# An antibody Fv against a GIY-YIG nuclease, one residue at a time

The starting design was an antibody Fv, a VH and a VL domain, modelled against a largely helical surface of a GIY-YIG nuclease family protein from Neisseriales. Everything said here about structures and binding comes from computed predictions, and none of it was measured.

The target: MAQPWFLYVLACQGGGLYTGVTPDVARRWAAHLAGKGARYTRSFPPQQLALVVEFASKGEALSAERAVKAMRAADKRAWLLSCGGQLPAPSMSAKTSVRPLAA

The starting design: VH: QVQLVQSGAEVKKPGASVKVSCKASGYTFTNHQINWMRQAPGQGLEWMGWITPYAGESTYADKFQGRVTFTLDTSISTAYMELSRLRSDDTAVYYCARLIHFSGPTLEYWGQGTLVTVSS VL: DVVMTQSPLSLPVTLGQPASISCRSSQSNSPFPPLRQYHWYLQKPGQSPQLLIYLVSKRASGVPDRFSGSGSGTDFTLKISRVEAEDVGVYYCMQHEFLTITFGQGTKLEIK

Folding the sequences together gives this model.
């Protein structure tokens, strides 16, 4: 019986997006919030779980992750919104600074 | 509860423009993009594009590039679609729709449709 | 351009009998193939479209289990195990690819 896997995207402090995969979104989200998720999210703490997309298998989720990570930052943001993703909404959208290795 | 309420039917002559409104309620308007579709009489659905609420960024389907403009008025939670240089084959019902929930990135909430008739 | 081709375009069905609708995507130059997503919508007479199936096989909230979806690659199928009167309408498959959406031509299901 196949276990579903999830592609997820975090909106992080500084305006960057972090992409990952997991079989357990709640556990992975908690790890990121505790500073135990990734080097990027320790440096730029997550503000919102912006998107979660379910896949039937780990292999499909990993392929999707590679595709998202290959996108330019502007395309990734536009794609996320086209999928119904949610981003933090300050009174005005902050201009995203360019961050190395974001994604 | 989420609702999208569109403006009423319009009759236009060829060469004119039309602006259809889509007023949203029941959610935070600036958090979700709005898609526009149309459906000519007896025909299938055709995607026209979408607009993001926070930056006014738009993507237009190639067929409509240069003739369609999407705008927003966030103070009244309303999206607009303006189609210019109308032709008789632009006669259609125009729909707005949005994604709120992402347990599948899908168009779950639709407006009631706005009939635009272009006749000479 | 991407074309979503549905078959059949007209589907008269006897109440209580099964129905099957197929959809094929012509997409060959996808910029992000693993991110292509496929869904099914029903437009009942006089109504706006409503979501039936998302991500190929998942039923939307409130959709009866007589509806099922399957498929892979570019070929997808919607099945109704036993057609009921409220199933009348036009069925659309839909592809979401990167930033764009493409609908199939529609399949009109009628009770004969």
């Amino acid at each position: 019986m196949a276990q579903p896997w999830f592609l997820y995207v975090l909106a992080c402090q500084g305006g960057g997006l972090y992409t990952g995969v997991t079989p357990d979104v709640a556990r992975r989200w908690a790890a990121h919030l505790a500073g135990k998720g990734a080097r990027y999210t320790r440096s730029f703490p997550p503000q919102q779980l912006a998107l979660v997309v379910e896949f039937a298998s780990k292999g499909e989720a990993l392929s999707a992750e590679r595709a998202v990570k290959a996108m330019r930052a502007a395309d990734k943001r536009a794609w996320l919104l086209s999928c119904g993703g949610q981003l933090p909404a300050p009174s005005m959208s902050a201009k995203t600074s360019v961050r190395p290795l974001a994604a | 509860q989420v609702q999208l309420v569109q403006s009423g039917a319009e009759v236009k002559k060829p060469g004119a423009s039309v602006k259809v409104s889509c007023k949203a309620s029941g959610y935070t308007f600036t958090n979700h993009q709005i898609n526009w579709m149309r459906q000519a009489p007896g025909q299938g659905l055709e995607w026209m594009g979408w607009i993001t609420p926070y930056a006014g960024e738009s993507t237009y389907a190639d067929k409509f590039q240069g003739r369609v403009t999407f705008t927003l008025d966030t103070s009244i939670s309303t999206a607009y679609m303006e189609l210019s240089r109308l032709r008789s084959d632009d006669t259609a019902v125009y729909y707005c729709a949005r994604l709120i929930h992402f347990s599948g990135p899908t168009l779950e909430y639709w407006g009631q449709g706005t009939l635009v008739t272009v006749s000479s | 351009d991407v074309v979503m081709t549905q078959s059949p375009l007209s589907l008269p069905v006897t109440l209580g009998q099964p129905a099957s609708i197929s959809c094929r995507s012509s997409q060959s130059n996808s910029p992000f193939p693993p991110l292509r997503q496929y869904h099914w919508y029903l437009q009942k007479p006089g109504q706006s479209p409503q979501l039936l199936i998302y991500l190929v096989s998942k039923r939307a909230s409130g959709v009866p289990d007589r509806f099922s979806g399957s498929g892979s690659g570019t070929d997808f199928t919607l099945k109704i195990s036993r057609v009921e009167a409220e199933d009348v309408g036009v069925y659309y498959c839909m592809q979401h690819e990167f930033l764009t959406i493409t609908f199939g031509q529609g399949t009109k299901l009628e009770i004969k």

Numbering is sequential along each chain. The Fv sat around the target helix that ends in S82 and C83. VH Q33, VH W50, VL H96 and VL F98 all met target S82, while VH L99 and VH P105 lay against target C83. To one side, VL F32, P34 and L35 covered the target stretch from S63 to M71. To the other ran a target strand, where VH F102 touched V52 and VL K58 formed a salt bridge with E54. Each candidate carried one replacement and was compared with the working design, the best one up to that point.

## The central helix and the loop beyond it

The first candidate, VH W50V, came out behind in the prediction and was set aside. The tryptophan had rested on target A78 and S82, and a valine could hardly cover the same surface. That was a plausible cause, but the variant's pose was too uncertain to confirm it.

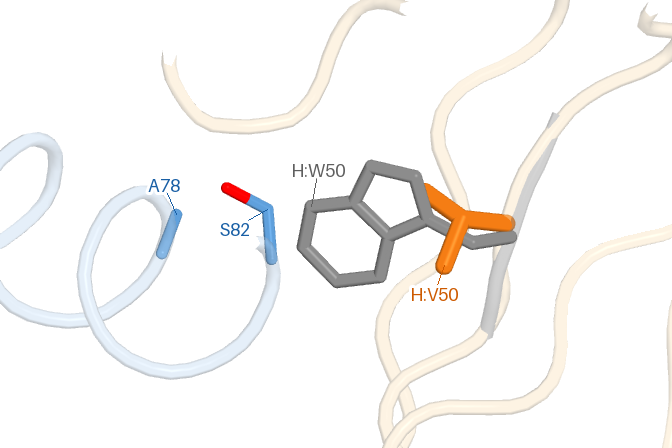
VH W50V near target A78 and S82, with the variant laid onto the earlier pose, the old side chain gray, the new one orange and target residues blue. Only one of the repeated predictions is pictured each time, with dashes for its possible hydrogen bonds; the text goes by what most predictions agree on, which may be fewer bonds.

With VH Q33N, predicted affinity rose sharply, and this candidate became the working design. The glutamine had touched target S82 and hydrogen-bonded to its backbone. Asparagine, the same amide on a shorter stem, bonded to the backbone of target L81 instead. Elsewhere, VH Y54 gained a hydrogen bond to the backbone of target L87, and VL H96 lost its packing against target S82. The shorter reach may have let VH settle more comfortably against the helix.

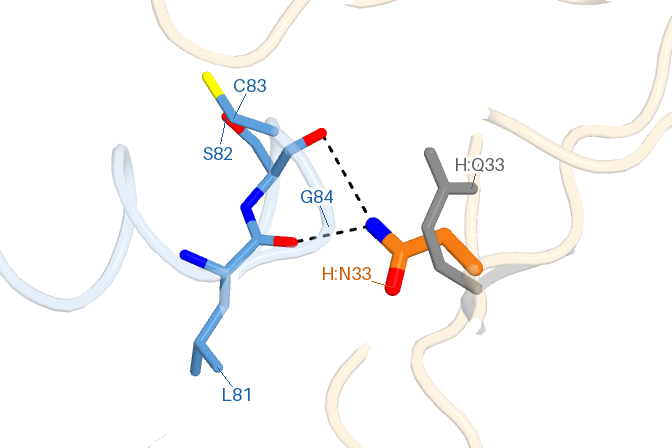
VH Q33N beside target L81, S82, C83 and G84, with the old binder laid onto the new pose.

VH N31D left predicted affinity about where it was and was not kept. In the working design, the asparagine lay against target Q86 and hydrogen-bonded to it. The aspartate formed a salt bridge with target R99 instead, apparently an even trade of polar contacts.

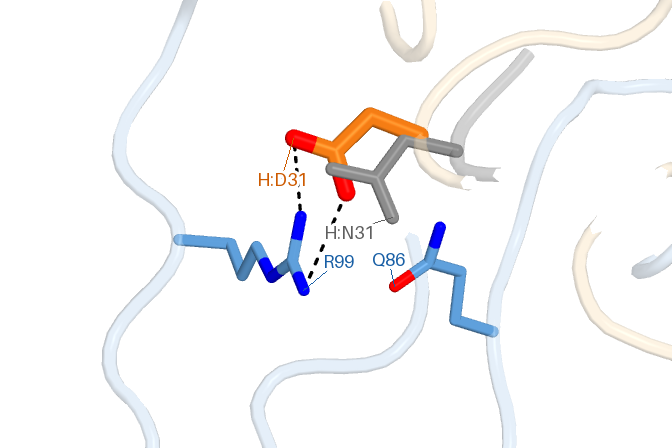
VH N31D with target Q86 and R99.

## The nonpolar contacts on and around the helix

VL F32W was expected to reduce affinity, so the phenylalanine stayed. It had leaned on target M71, whereas the larger tryptophan reached both M71 and A67. The ring touched more and still fared worse, a result the contacts did not explain.

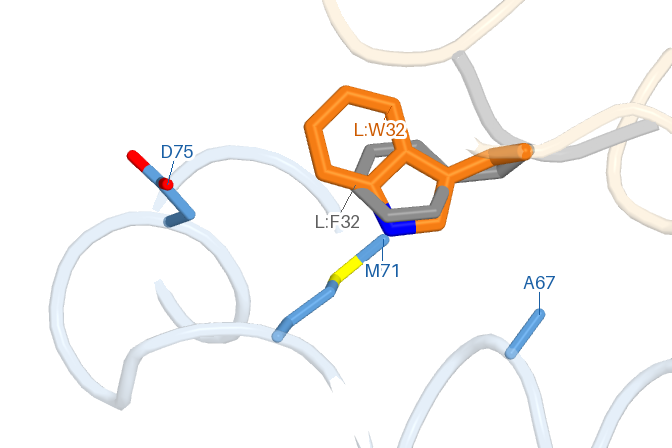
VL F32W among target A67, M71 and D75.

The prediction put VH L99T roughly level with the working design, which stood. The leucine had touched target C83, but the smaller, more polar threonine found no lasting partner. VH P105 also lost contact with C83, and the backbone of VH N31 lost its hydrogen bond to target Q86. The leucine's contact therefore seemed dispensable in this setting.

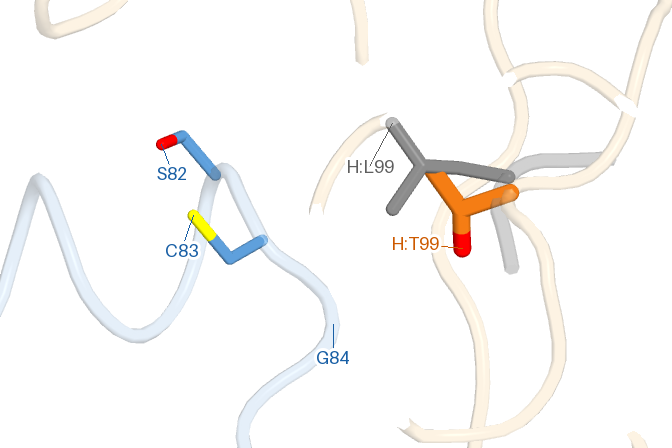
VH L99T next to target S82, C83 and G84.

Predicted affinity fell steeply with VH F102R, and the replacement was dropped. The phenylalanine had sat on target V52, while the arginine lay against target V53 and C83 in a shifted pose. VH H101 picked up contact with C83, but VH N33 lost its bond to the target L81 backbone, and VH N31 lost its packing and backbone bond with target Q86. A long, charged side chain probably suited this nonpolar patch poorly, and the disturbance spread beyond its own loop.

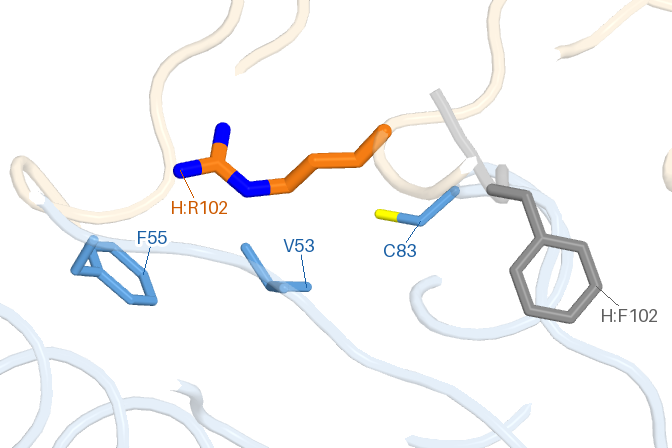
VH F102R with target V53, F55 and C83, the old binder superimposed on the new pose.

VH N33H came out far behind in the prediction, leaving asparagine in place. The histidine bonded to the backbone of target A78 rather than L81, and pressed against A78, L81 and S82. The pose moved: VH W50 came off target L81, and the hydrogen bonds from VH Y54 to the target L87 backbone and from the VH N31 backbone to target Q86 disappeared. Since both the longer glutamine and the bulkier histidine trailed asparagine, this site appeared to favor a compact polar group.

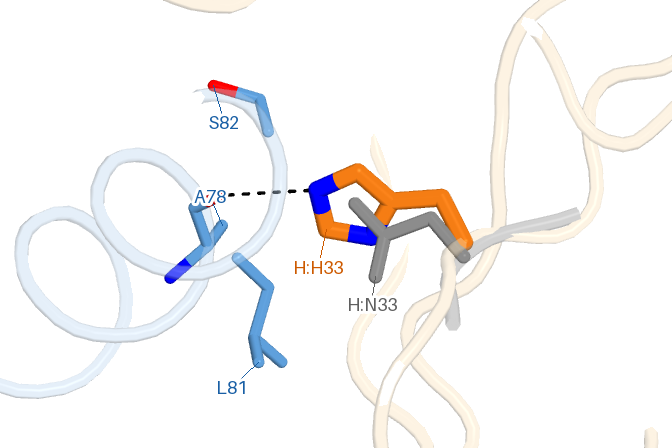
VH N33H against target A78, L81 and S82, the old binder superimposed on the new pose.

## The rim and the strand

For VH E57V, predicted affinity fell, and the glutamate was retained. It had only grazed target L81, and the valine only grazed target V98. The pose shifted, however, with VH F102 leaving target V52 and VL H96 regaining its packing on target S82. Any cost may have come through that rearrangement, since the residue's own contacts explained little.

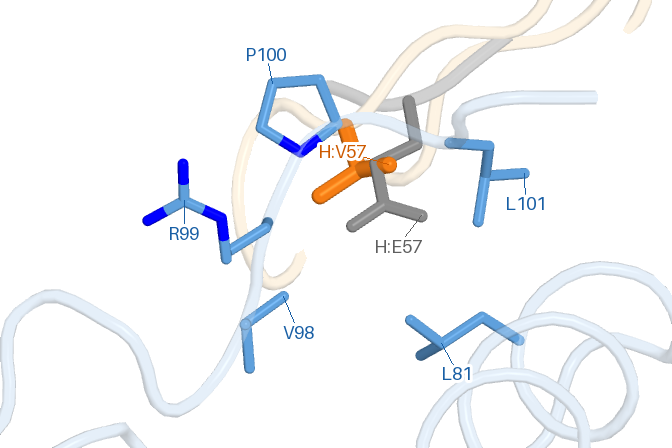
VH E57V with target L81 and the stretch from V98 to L101.

VL L55K came out behind the working design in the prediction and went no further. The leucine had rested against target E54, and the lysine hydrogen-bonded to that residue's backbone. VH H101 gained a bond to the target G84 backbone, but VL K58 lost its packing on E54, and the VH N31 backbone lost its bond to target Q86. With VL K58 already close by, another positive charge may have been a poor exchange for nonpolar packing.

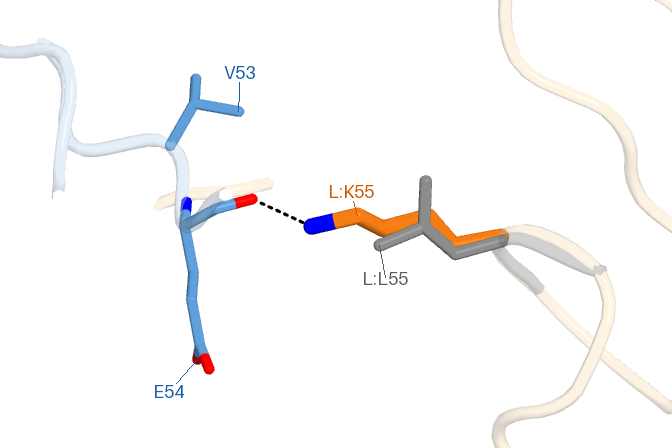
VL L55K beside target V53 and E54, with the old binder laid onto the new pose.

VH P105L was expected to enhance affinity greatly, and it joined VH Q33N in the working design. Proline had touched target C83, and leucine spanned both C83 and V53, linking helix and strand. VH H101 gained a backbone-to-backbone hydrogen bond with target E54, VL L55 reached target F55, and VL F32 reached target D75. In exchange, VH N31 lost its packing and backbone bond with target Q86, and VH Y54 lost a bond to the target P88 backbone. A longer nonpolar side chain, perhaps helped by release from proline's rigid backbone, seemed to seat CDR-H3 along the strand.

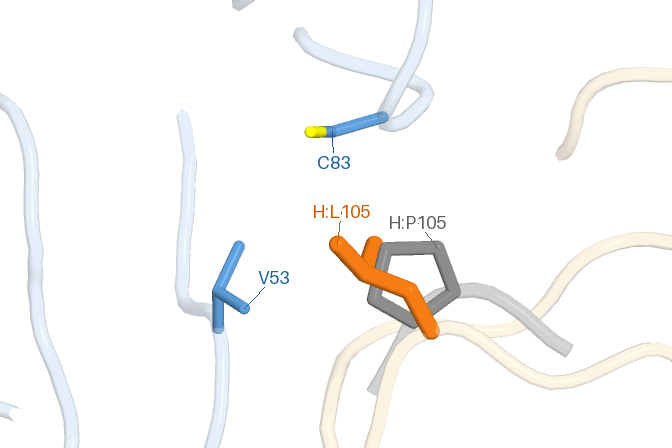
VH P105L with target V53 and C83.

## The flanks of the central helix

Against this new working design, VL F32Y made no clear difference to predicted affinity and was not adopted. Tyrosine kept the phenylalanine's contacts with target M71 and D75 and added a hydrogen bond to D75, while VL L99 gained contact with target W79. A new hydrogen bond must repay the loss of bonds to water, and this one may simply have broken even.

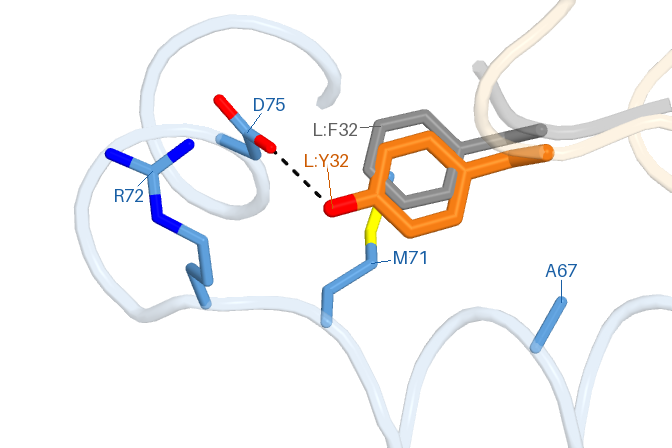
VL F32Y among target A67, M71, R72 and D75.

VH T52S was about even in the prediction, so threonine remained. Both side chains merely brushed target L81, and VL L99 again gained contact with target W79. The threonine's extra methyl group appeared to contribute little.

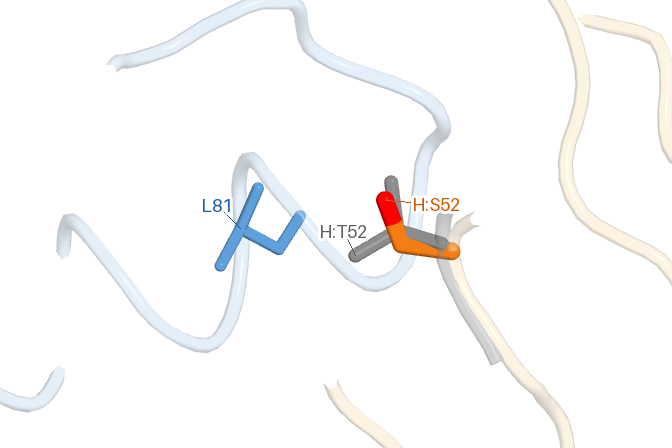
VH T52S near target L81.

Predicted affinity held steady with VH Y54Q, which was not carried forward. The tyrosine had lain across target Q86 and L87. Glutamine still touched Q86 and hydrogen-bonded to the L87 backbone, while VH N31 lost its bond to Q86. This target loop seemed to accept a ring or an amide about equally.

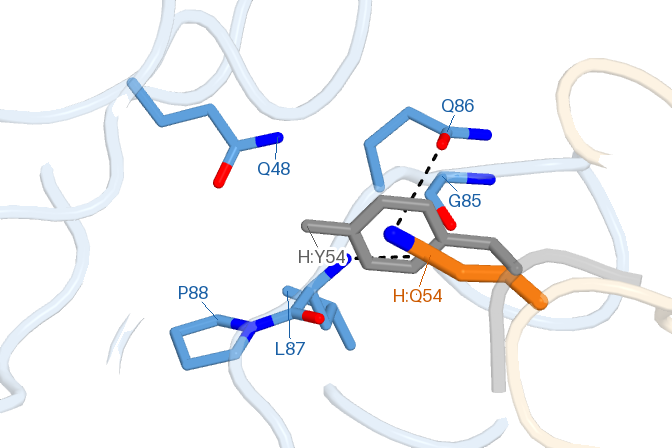
VH Y54Q with target Q48 and the loop from G85 to P88.

VH E57W came out neither ahead nor behind in the prediction, and the working design stayed as it was. By now the glutamate formed a salt bridge with target R77, which tryptophan exchanged for packing against target L81. Either contact may have served, whereas valine, tried on an earlier working design, had made neither.

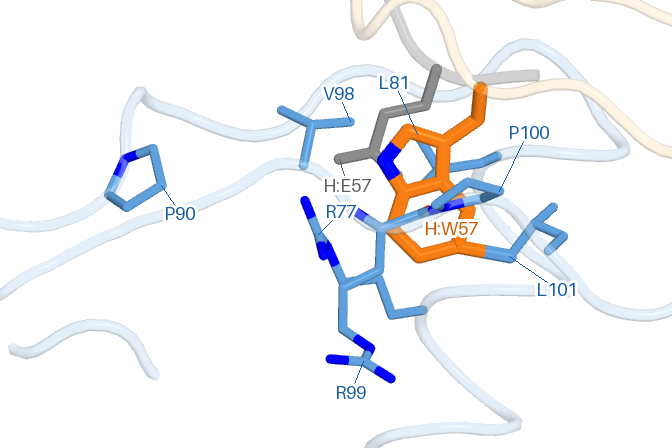
VH E57W with target R77, L81, P90 and the stretch from V98 to L101.

## The strand beside CDR-H3

With VH F102I, predicted affinity was essentially unchanged, and phenylalanine was kept. Its ring now only skimmed target F6, V52 and E54, while isoleucine settled against V52. Set beside the arginine result, this suggested that nonpolar character mattered more than the ring, although the two replacements were made in different working designs.

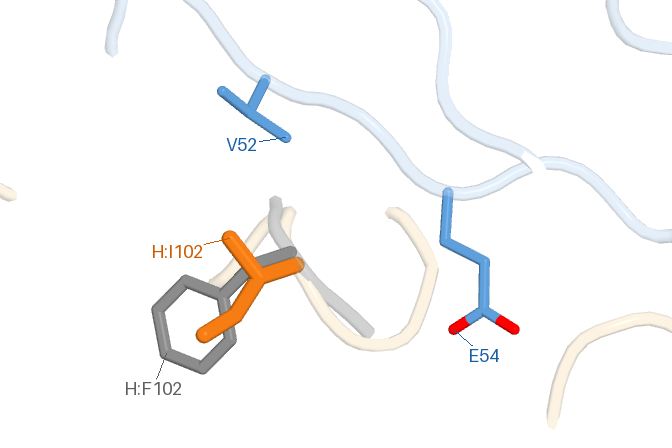
VH F102I beside target V52 and E54.

## The interface as a whole

The best design of the series carried VH Q33N and VH P105L. It came out far ahead of the start in the prediction, and its interface was modelled with confidence.

Its sequence: VH: QVQLVQSGAEVKKPGASVKVSCKASGYTFTNHNINWMRQAPGQGLEWMGWITPYAGESTYADKFQGRVTFTLDTSISTAYMELSRLRSDDTAVYYCARLIHFSGLTLEYWGQGTLVTVSS VL: DVVMTQSPLSLPVTLGQPASISCRSSQSNSPFPPLRQYHWYLQKPGQSPQLLIYLVSKRASGVPDRFSGSGSGTDFTLKISRVEAEDVGVYYCMQHEFLTITFGQGTKLEIK

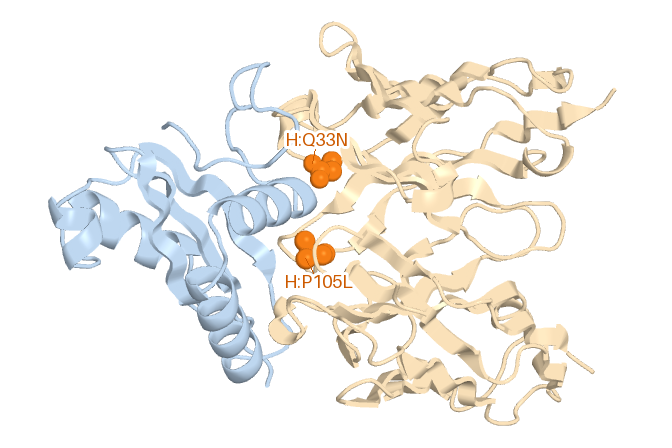
The whole final complex, with the target pale blue, the binder pale orange and the side chains from VH Q33N and VH P105L as orange spheres.

So what did this target want from a binder? Above all, the predictions favored a short amide at VH 33, bonded to the backbone of target L81 and S82, and a leucine at VH 105, bridging target V53 and C83. They also favored a broad aromatic at VH 50 against the helix and a nonpolar side chain at VL 55 against target E54 to A56. Other contacts ran through positions that were never varied: VH H101, VH G104 and VL Q37 hydrogen-bonded to the target strand, VL K58 paired with target E54, and VL P34, L35, F98 and L99 covered the helices.

The edges allowed more freedom. The predictions accepted phenylalanine or tyrosine at VL 32, phenylalanine or isoleucine at VH 102, glutamate or tryptophan at VH 57, and the alternatives tried at VH 31, 52, 54 and 99. They argued against a longer or bulkier residue at VH 33, valine at VH 50 or 57, tryptophan at VL 32, and a positive charge at VH 102 or VL 55. A close fit between helix and strand raised predicted affinity, while new polar contacts at the rim did not.